# Side-chain recognition between a minibinder and a YCII-related domain

The target was a YCII-related domain-containing protein from Raineyella, or possibly one domain of it. Its site comprised glycine-rich strands, an adjoining helix and nearby loops.

Target sequence: MPQYLLSVHHGDEDAMGQGAPAEQILADVAAFNNALLADDRMVFAGGLLPASEARVVDATGPKVEMRRGTFLPGALQLGGFWVVRAADATEALELAERASAACRLAVEVRPFQEES

Starting minibinder, 94 residues: DSIAKSFLDMLLDYLPDDKDKELKKIKSILRKLLAKKEVTREDMEQLKRLLQEKFYKYKREAKEKGDEESKEIYKKFMFLYASMSFFFMFYYNR

Predicted starting complex, target first:
């Protein structure tokens, strides 16, 4: 079954949780996660530590270079994700709608390669 | 009644009987959250670490054994880990 990355991006504390209690968001995300598991659709999921803990490592030159921060600059940075099984892109978008409603964040949907 | 309280109650019921110290610690921290007691940053970091360790342990066991019991334990810890990971995302970004 094809797999899709459903990812959420957020900024600093003011970009998330505005207008909704965090406890309600957590309950809705847990209900969504349980539904994915019940249908055997969750491959993996997780939340990341703050973007300020990111490092970029580049070994493409004669020396390995490392810097603090995320690869792309911007106010919104990857904060969490699901890897889900879905029959096709239409179903993946339906799952993403439910994920977005649960977490109150826009969800980016990207298909994985090498579906067999 | 708080939806978060229902969520925490569900997580506690979802956990298997705690036969080891790590599961007891996980349940202890979750009970603090349910009772609305102050949970330290160290407690939250320990909860995340313990859940992650148990998740990968049971993922490996389900793959090795392949029986329905080991798969059900793995699904329980995938649910716990995934749900708590989003909680940690909100917690650390506040």
């Amino acid at each position: 079954m094809p797999q899709y990355l459903l990812s959420v991006h957020h900024g600093d504390e003011d970009a998330m949780g505005q207008g909704a209690p965090a406890e309600q968001i957590l309950a809705d995300v847990a209900a969504f996660n349980n539904a994915l598991l019940a249908d055997d659709r969750m491959v993996f999921a997780g939340g990341l530590l703050p973007a300020s803990e990111a490092r970029v490592v580049d070994a493409t030159g004669p020396k390995v270079e490392m810097r603090r921060g995320t690869f792309l600059p911007g106010a919104l940075q990857l904060g969490g994700f699901w890897v889900v099984r879905a029959a096709d892109a239409t179903e993946a978008l339906e799952l993403a709608e439910r994920a977005s409603a649960a977490c109150r964040l826009a969800v980016e949907v990207r298909p994985f390669q090498e579906e067999s | 009644d708080s939806i978060a309280k229902s969520f925490l109650d569900m997580l506690l019921d979802y956990l298997p009987d705690d036969k080891d110290k790590e599961l007891k610690k996980i349940k202890s921290i979750l009970r603090k959250l349910l009772a609305k007691k102050e949970v330290t940053r160290e407690d939250m970091e320990q909860l995340k670490r313990l859940l992650q360790e148990k998740f990968y342990k049971y993922k490996r066991e389900a793959k090795e054994k392949g029986d329905e019991e080991s798969k059900e334990i793995y699904k329980k810890f995938m649910f716990l880990y995934a749900s708590m990971s989003f909680f940690f995302m909100f917690y650390y970004n506040r």

The binder's fourth helix initially lay against both the target's strands, around Gly46 and Trp82, and its helix, from Ile25 to Leu37. The binder's first helix met the target near Glu23. All structures and outcomes here were computed from a structural model, so they are plausible predictions that no measurement has verified.

## 1. S83R

The edit S83R, in the binder's fourth helix, came out behind the starting design in the prediction and was dropped. Ser83 had touched target Ala30 and hydrogen-bonded to target Asn33. The arginine variant could not be placed reliably, perhaps because the long side chain lacked room between the helices.

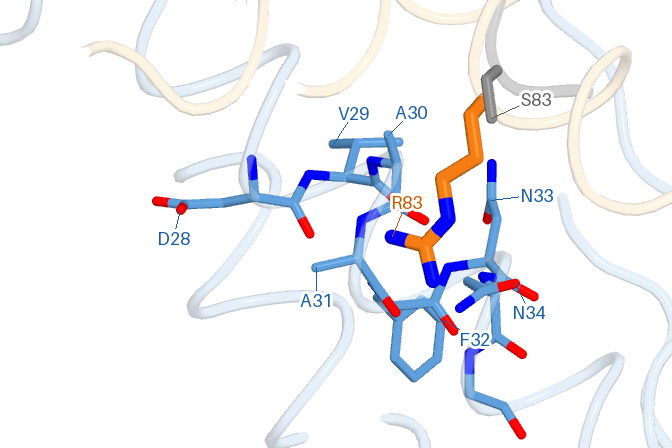
S83R is overlaid on the earlier pose near target Ala30 and Asn33, with the old side chain gray, the new one orange and target residues blue. Here and below, any dashes link polar atoms that lie close in one sampled model; the text counts only contacts that most of the models share.

## 2. M89F

With M89F, also in the fourth helix, the modelled interaction got much stronger, and this became the best design so far. Phenylalanine kept methionine's contacts with target Val8, His10 and Gly79 and added Gly47 and Leu105. Glycines leave a strand's backbone exposed, and a flat ring probably covered that surface better than a flexible chain.

Elsewhere, binder Ile3 and Ser6 reached target Glu23, the serine with a hydrogen bond. Binder Phe7 lost contact with target Ala27 and Ala30, and binder Ser83 also left Ala30.

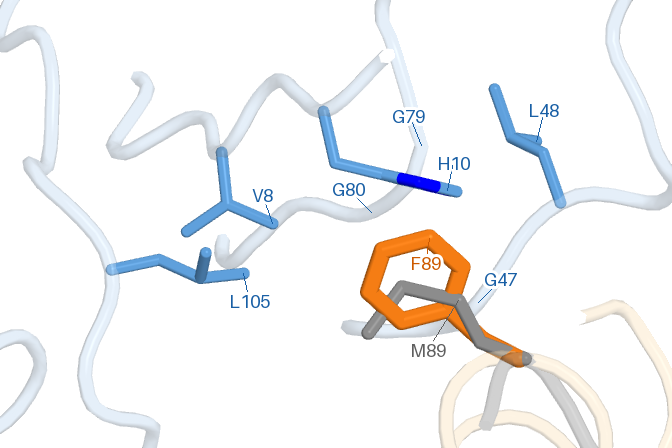
M89F is shown among target Val8, His10, Gly47, Gly79 and Leu105.

## 3. R94L

R94L, at the binder's C terminus, fell far behind the best design so far in the prediction. Arg94 had hydrogen-bonded to target His10 and rested against Met16. Leucine cannot make that side-chain bond, which may be why no dependable binding arrangement emerged.

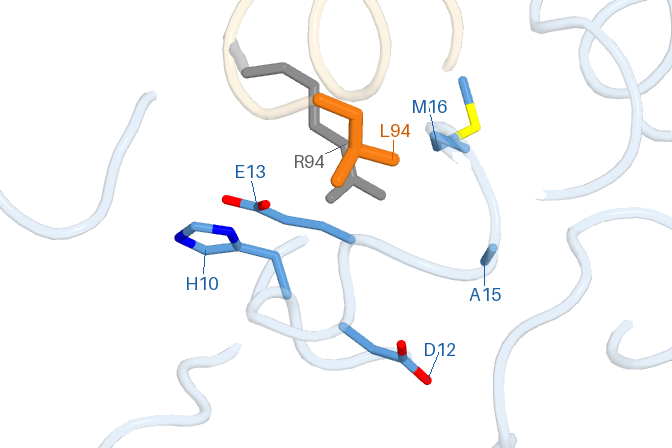
R94L is shown beside target His10, Glu13 and Met16.

## 4. K48H

K48H, in the binder's third helix, left the predicted interaction about level and was not kept. Lys48 had only grazed target Leu49, and histidine found no consistent partner, as might be expected at the rim of an interface.

Binder Ser83 gained a hydrogen bond to target Asn33. Meanwhile, binder Lys75 lost its salt bridge with target Asp40, and binder Ser85 and Phe86 both lost their interactions with target Gly47.

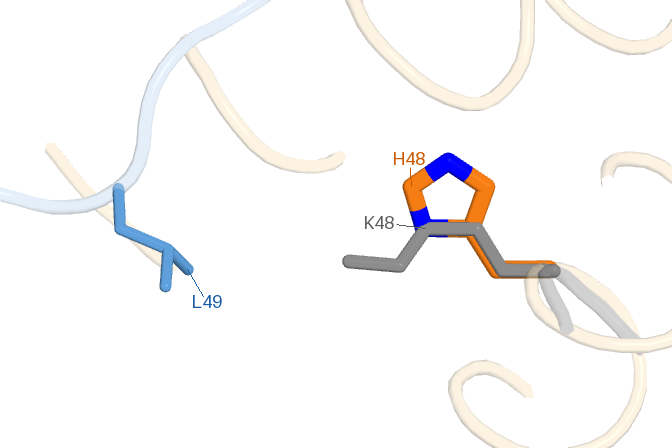
K48H is shown next to target Leu49.

## 5. I3K

The modelled interaction became much weaker with I3K, in the binder's first helix. Ile3 had leaned on target Glu23. Although lysine could in principle pair with that glutamate, the variant had no well-defined position on the target, suggesting that a nearby opposite charge could not replace isoleucine's fit.

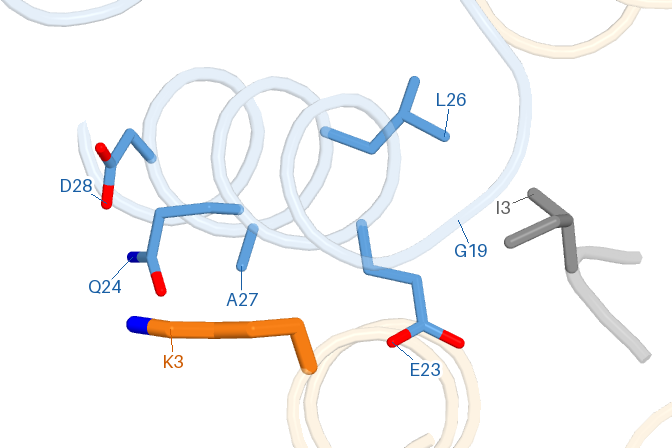
I3K is superimposed on the earlier pose near target Glu23, Gln24 and Ala27.

## 6. F79E

F79E put the design far behind in the prediction. From the binder's fourth helix, Phe79 had covered target Ala30, Asn33, Asn34 and Leu37, spanning two helical turns. With glutamate the complex became uncertain, plausibly reflecting both the lost ring and the cost of burying a charge.

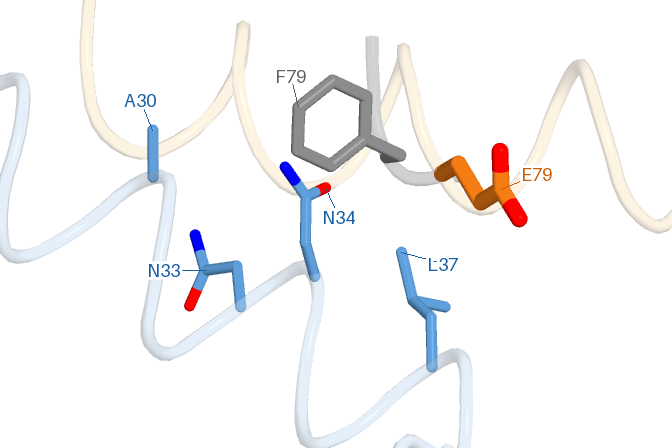
F79E is shown facing target Ala30, Asn33, Asn34 and Leu37.

## 7. I3Y

In this round, I3Y made the modelled interaction much weaker. Tyrosine preserved isoleucine's contact with target Glu23 and added Ala22, but the binder's fourth helix lost contacts: Met78 with target Val43, Phe79 with target Ala30, and Phe90 with target Leu105. The larger ring may have shifted the binder, gaining locally at the expense of the main interface.

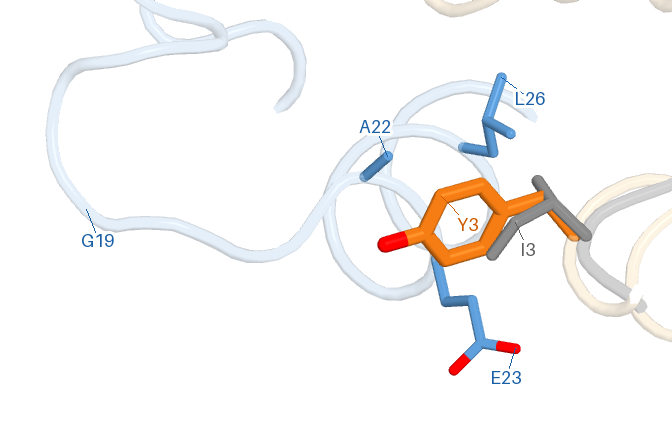
I3Y is shown alongside target Ala22, Glu23 and Leu26.

## 8. F86M

F86M came out roughly even in the prediction, so phenylalanine stayed. At this fourth-helix position, methionine retained contact with target Ala45, Gly46 and Trp82 but gave up Val29 and Gly47.

Other changes may have balanced out. Binder Tyr91 met target Leu26 and binder Ser83 hydrogen-bonded to target Asn33, while binder Met10 left target Leu26 and Ala30. Binder Tyr14 exchanged a hydrogen bond to the backbone of target Ala31 for a packing contact.

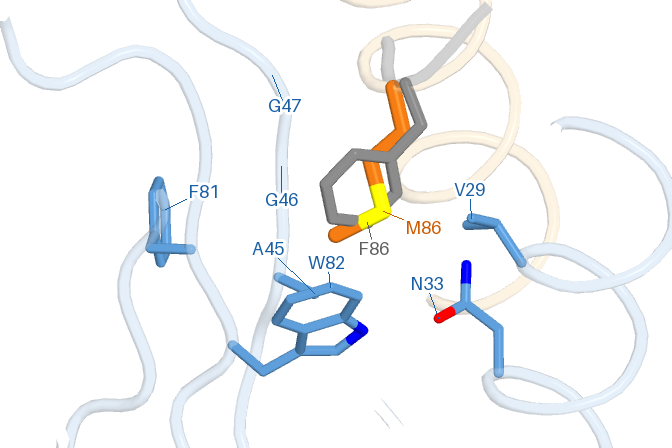
F86M is shown with target Val29, Ala45, Gly46 and Trp82.

## 9. A82G

A82G greatly weakened the modelled interaction. Binder Ala82 had sat against target Ala45, and the glycine variant found no convincing placement. Removing the methyl group may have left a gap, loosened the fourth helix, or both.

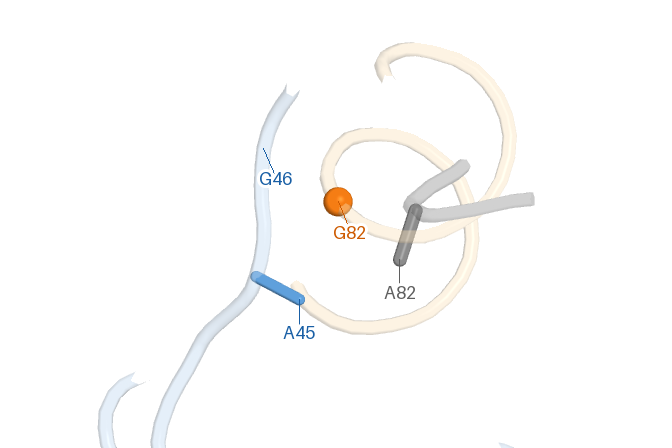
A82G is shown opposite target Ala45 and Gly46.

## 10. F7Y

The prediction placed F7Y, in the binder's first helix, far behind. Phe7 had made only glancing contact with target Leu26, yet adding a hydroxyl left the binding geometry unresolved. The contacts did not explain so large an effect.

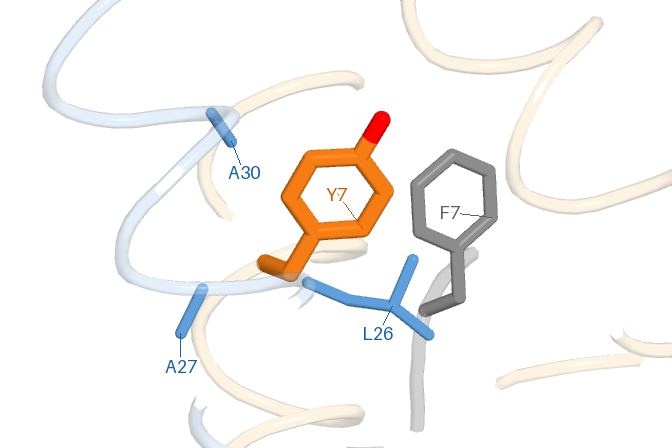
F7Y is overlaid on the earlier pose beside target Leu26, Ala27 and Ala30.

## 11. F90V

After F90V, the modelled interaction was far weaker. Binder Phe90, late in the fourth helix, had occupied a hydrophobic patch formed by target Ile25, Leu26, Val29, Cys103 and Leu105. The variant lacked a reliable placement, possibly because valine is short and branches close to the backbone, which suits helices poorly.

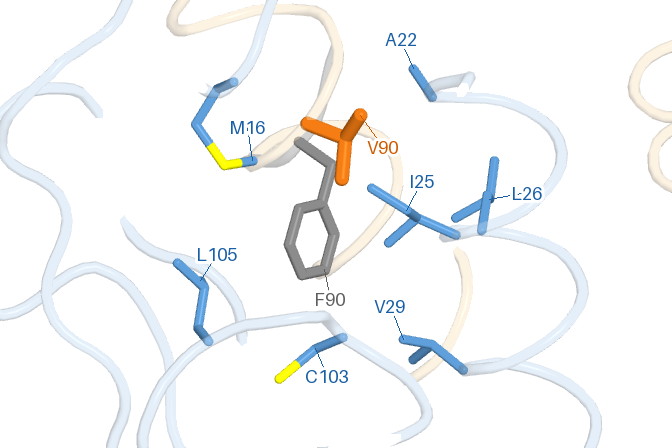
F90V is shown among target Ile25, Leu26, Val29, Cys103 and Leu105.

## 12. R94F

R94F came out behind by a wide margin in the prediction. No trustworthy arrangement replaced arginine's contacts with target His10 and Met16. Together with the leucine result, this suggested that the binder's terminus needed polarity or positive charge beside a target loop rich in acidic residues.

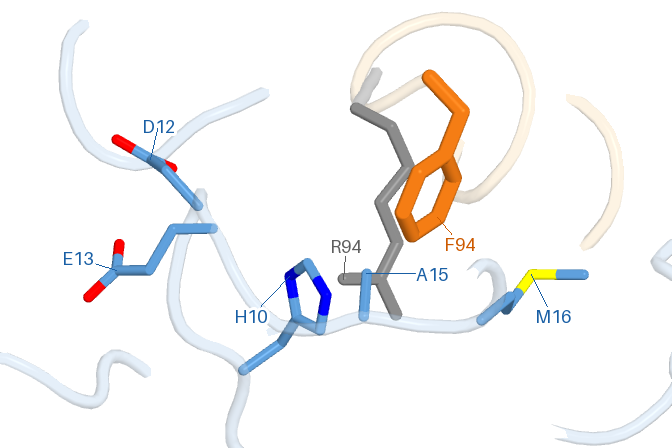
R94F is shown near target His10, Asp12, Glu13 and Met16.

## 13. F79Q

F79Q left the modelled interaction much weaker. Binder Phe79 had spanned the target helix from Ala30 to Leu37, whereas the glutamine variant had no clear resting place. Since glutamine is neutral, charge alone was unlikely to explain the earlier glutamate result.

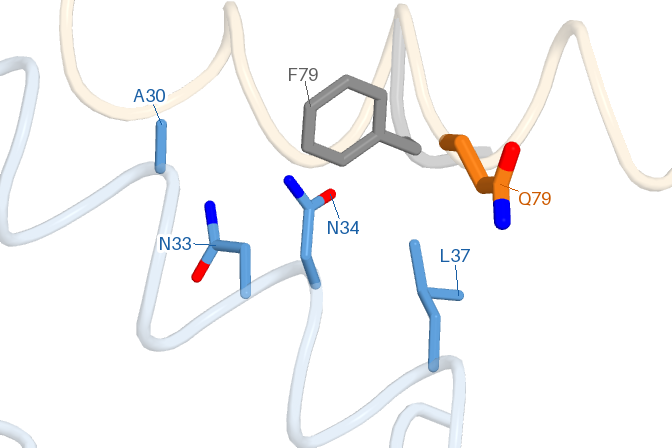
F79Q is shown against target Ala30, Asn33, Asn34 and Leu37.

## 14. F90M

The F90M variant trailed far behind in the prediction. Its position was uncertain, with nothing dependable replacing the ring's contacts around target Leu26 and Leu105. Methionine is both long and nonpolar, so reach and hydrophobicity were apparently insufficient here.

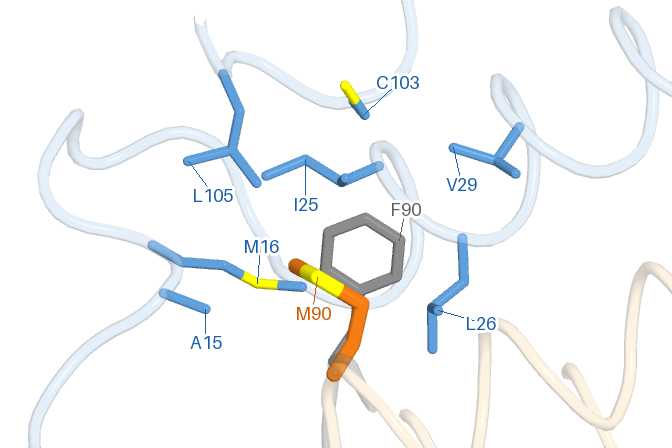
F90M is shown with target Met16, Leu26, Val29 and Leu105.

## 15. F79V

With F79V, the predicted interaction weakened sharply. The ring that had covered target Ala30 through Leu37 was gone, and the complex was again poorly defined. Charged, polar and small nonpolar replacements had all fared badly, pointing to a need for phenylalanine's broad surface.

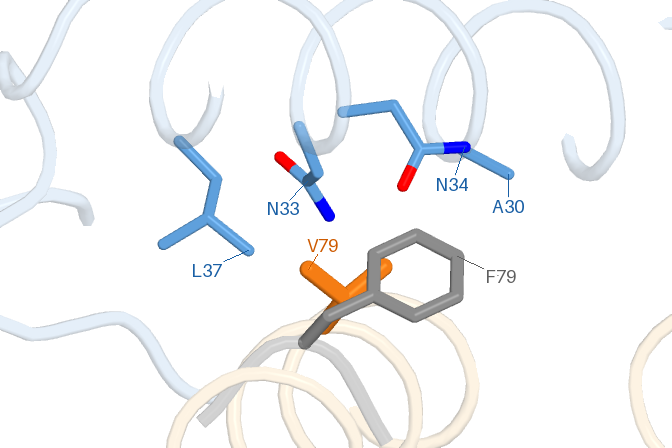
F79V is shown beside target Ala30, Asn33, Asn34 and Leu37.

## 16. A82Y

A82Y landed far behind the best design so far in the prediction. Where binder Ala82 had fitted against target Ala45, tyrosine yielded no credible arrangement, probably through crowding. Taken with the glycine result, this implied a space suited to a small side chain.

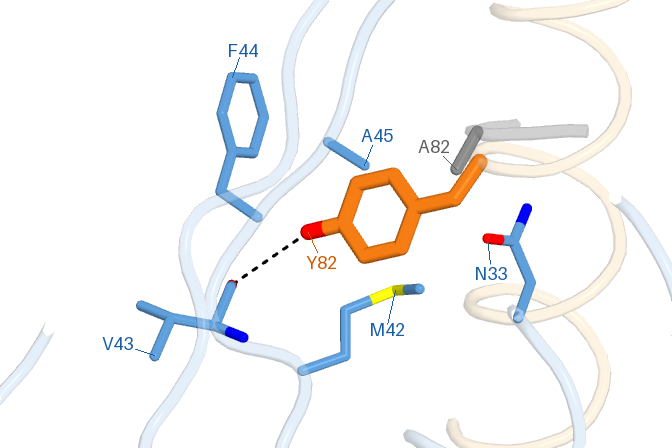
A82Y is shown near target Asn33, Met42, Phe44 and Ala45.

## 17. F90L

F90L came out ahead in the prediction and was carried forward with M89F. Leucine kept contact with target Leu26 and added Met16, while giving up Ile25, Val29, Cys103 and Leu105. Binder Ile3 reached target Ala22, binder Phe86 reached target Phe81, and binder Ser83 hydrogen-bonded to target Asn33. Binder Ser6 lost its hydrogen bond to target Glu23, and binder Met10 left target Leu26 and Ala27.

Leucine's own contacts did not account for the gain. Longer than valine, less flexible than methionine and smaller than phenylalanine, it may have let the whole helix settle better.

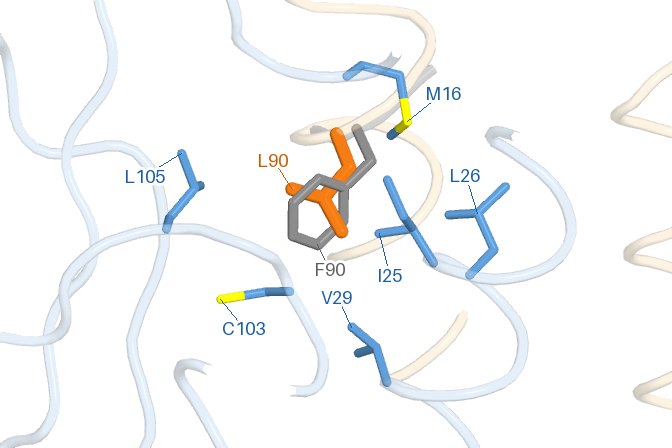
F90L is shown among target Met16, Ile25, Leu26 and Leu105.

## What the predictions favor

The best design overall combined M89F and F90L and came out far ahead of the start in the prediction, with a confidently modelled interface.

Final sequence: DSIAKSFLDMLLDYLPDDKDKELKKIKSILRKLLAKKEVTREDMEQLKRLLQEKFYKYKREAKEKGDEESKEIYKKFMFLYASMSFFFFLYYNR

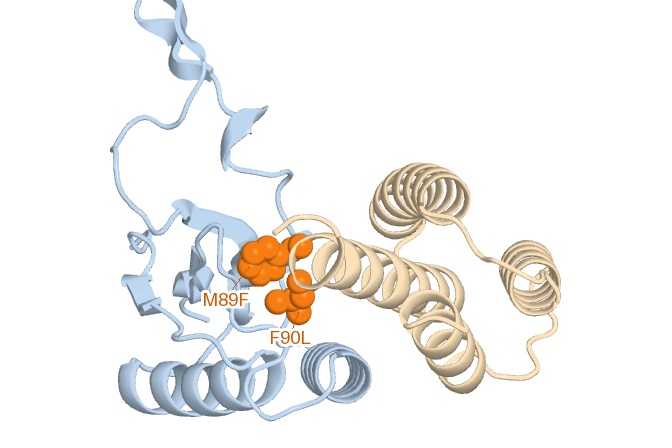
The final complex is shown with the target pale blue, the binder pale orange and the side chains changed by M89F and F90L as orange spheres.

The predictions favor a largely nonpolar fourth helix as the binder's main recognition surface. Its Phe79 covers the target helix, its Phe89 lies over the target strands, and its Leu90 meets target Met16 and Leu26. Binder position 86 accepts either phenylalanine or methionine near target Trp82. Among these large groups, the small binder residues Ala82 and Ser83 are preferred, the latter hydrogen-bonding to target Asn33.

At the binder's edges, the predictions favor keeping Ile3, Phe7 and Arg94, although that arginine ended up against target Asp14 rather than His10. They disfavor polar or small residues at binder position 79, glycine or bulk at 82, arginine at 83, valine or methionine at 90, and hydrophobic residues at 94, as well as lysine or tyrosine at 3 and tyrosine at 7.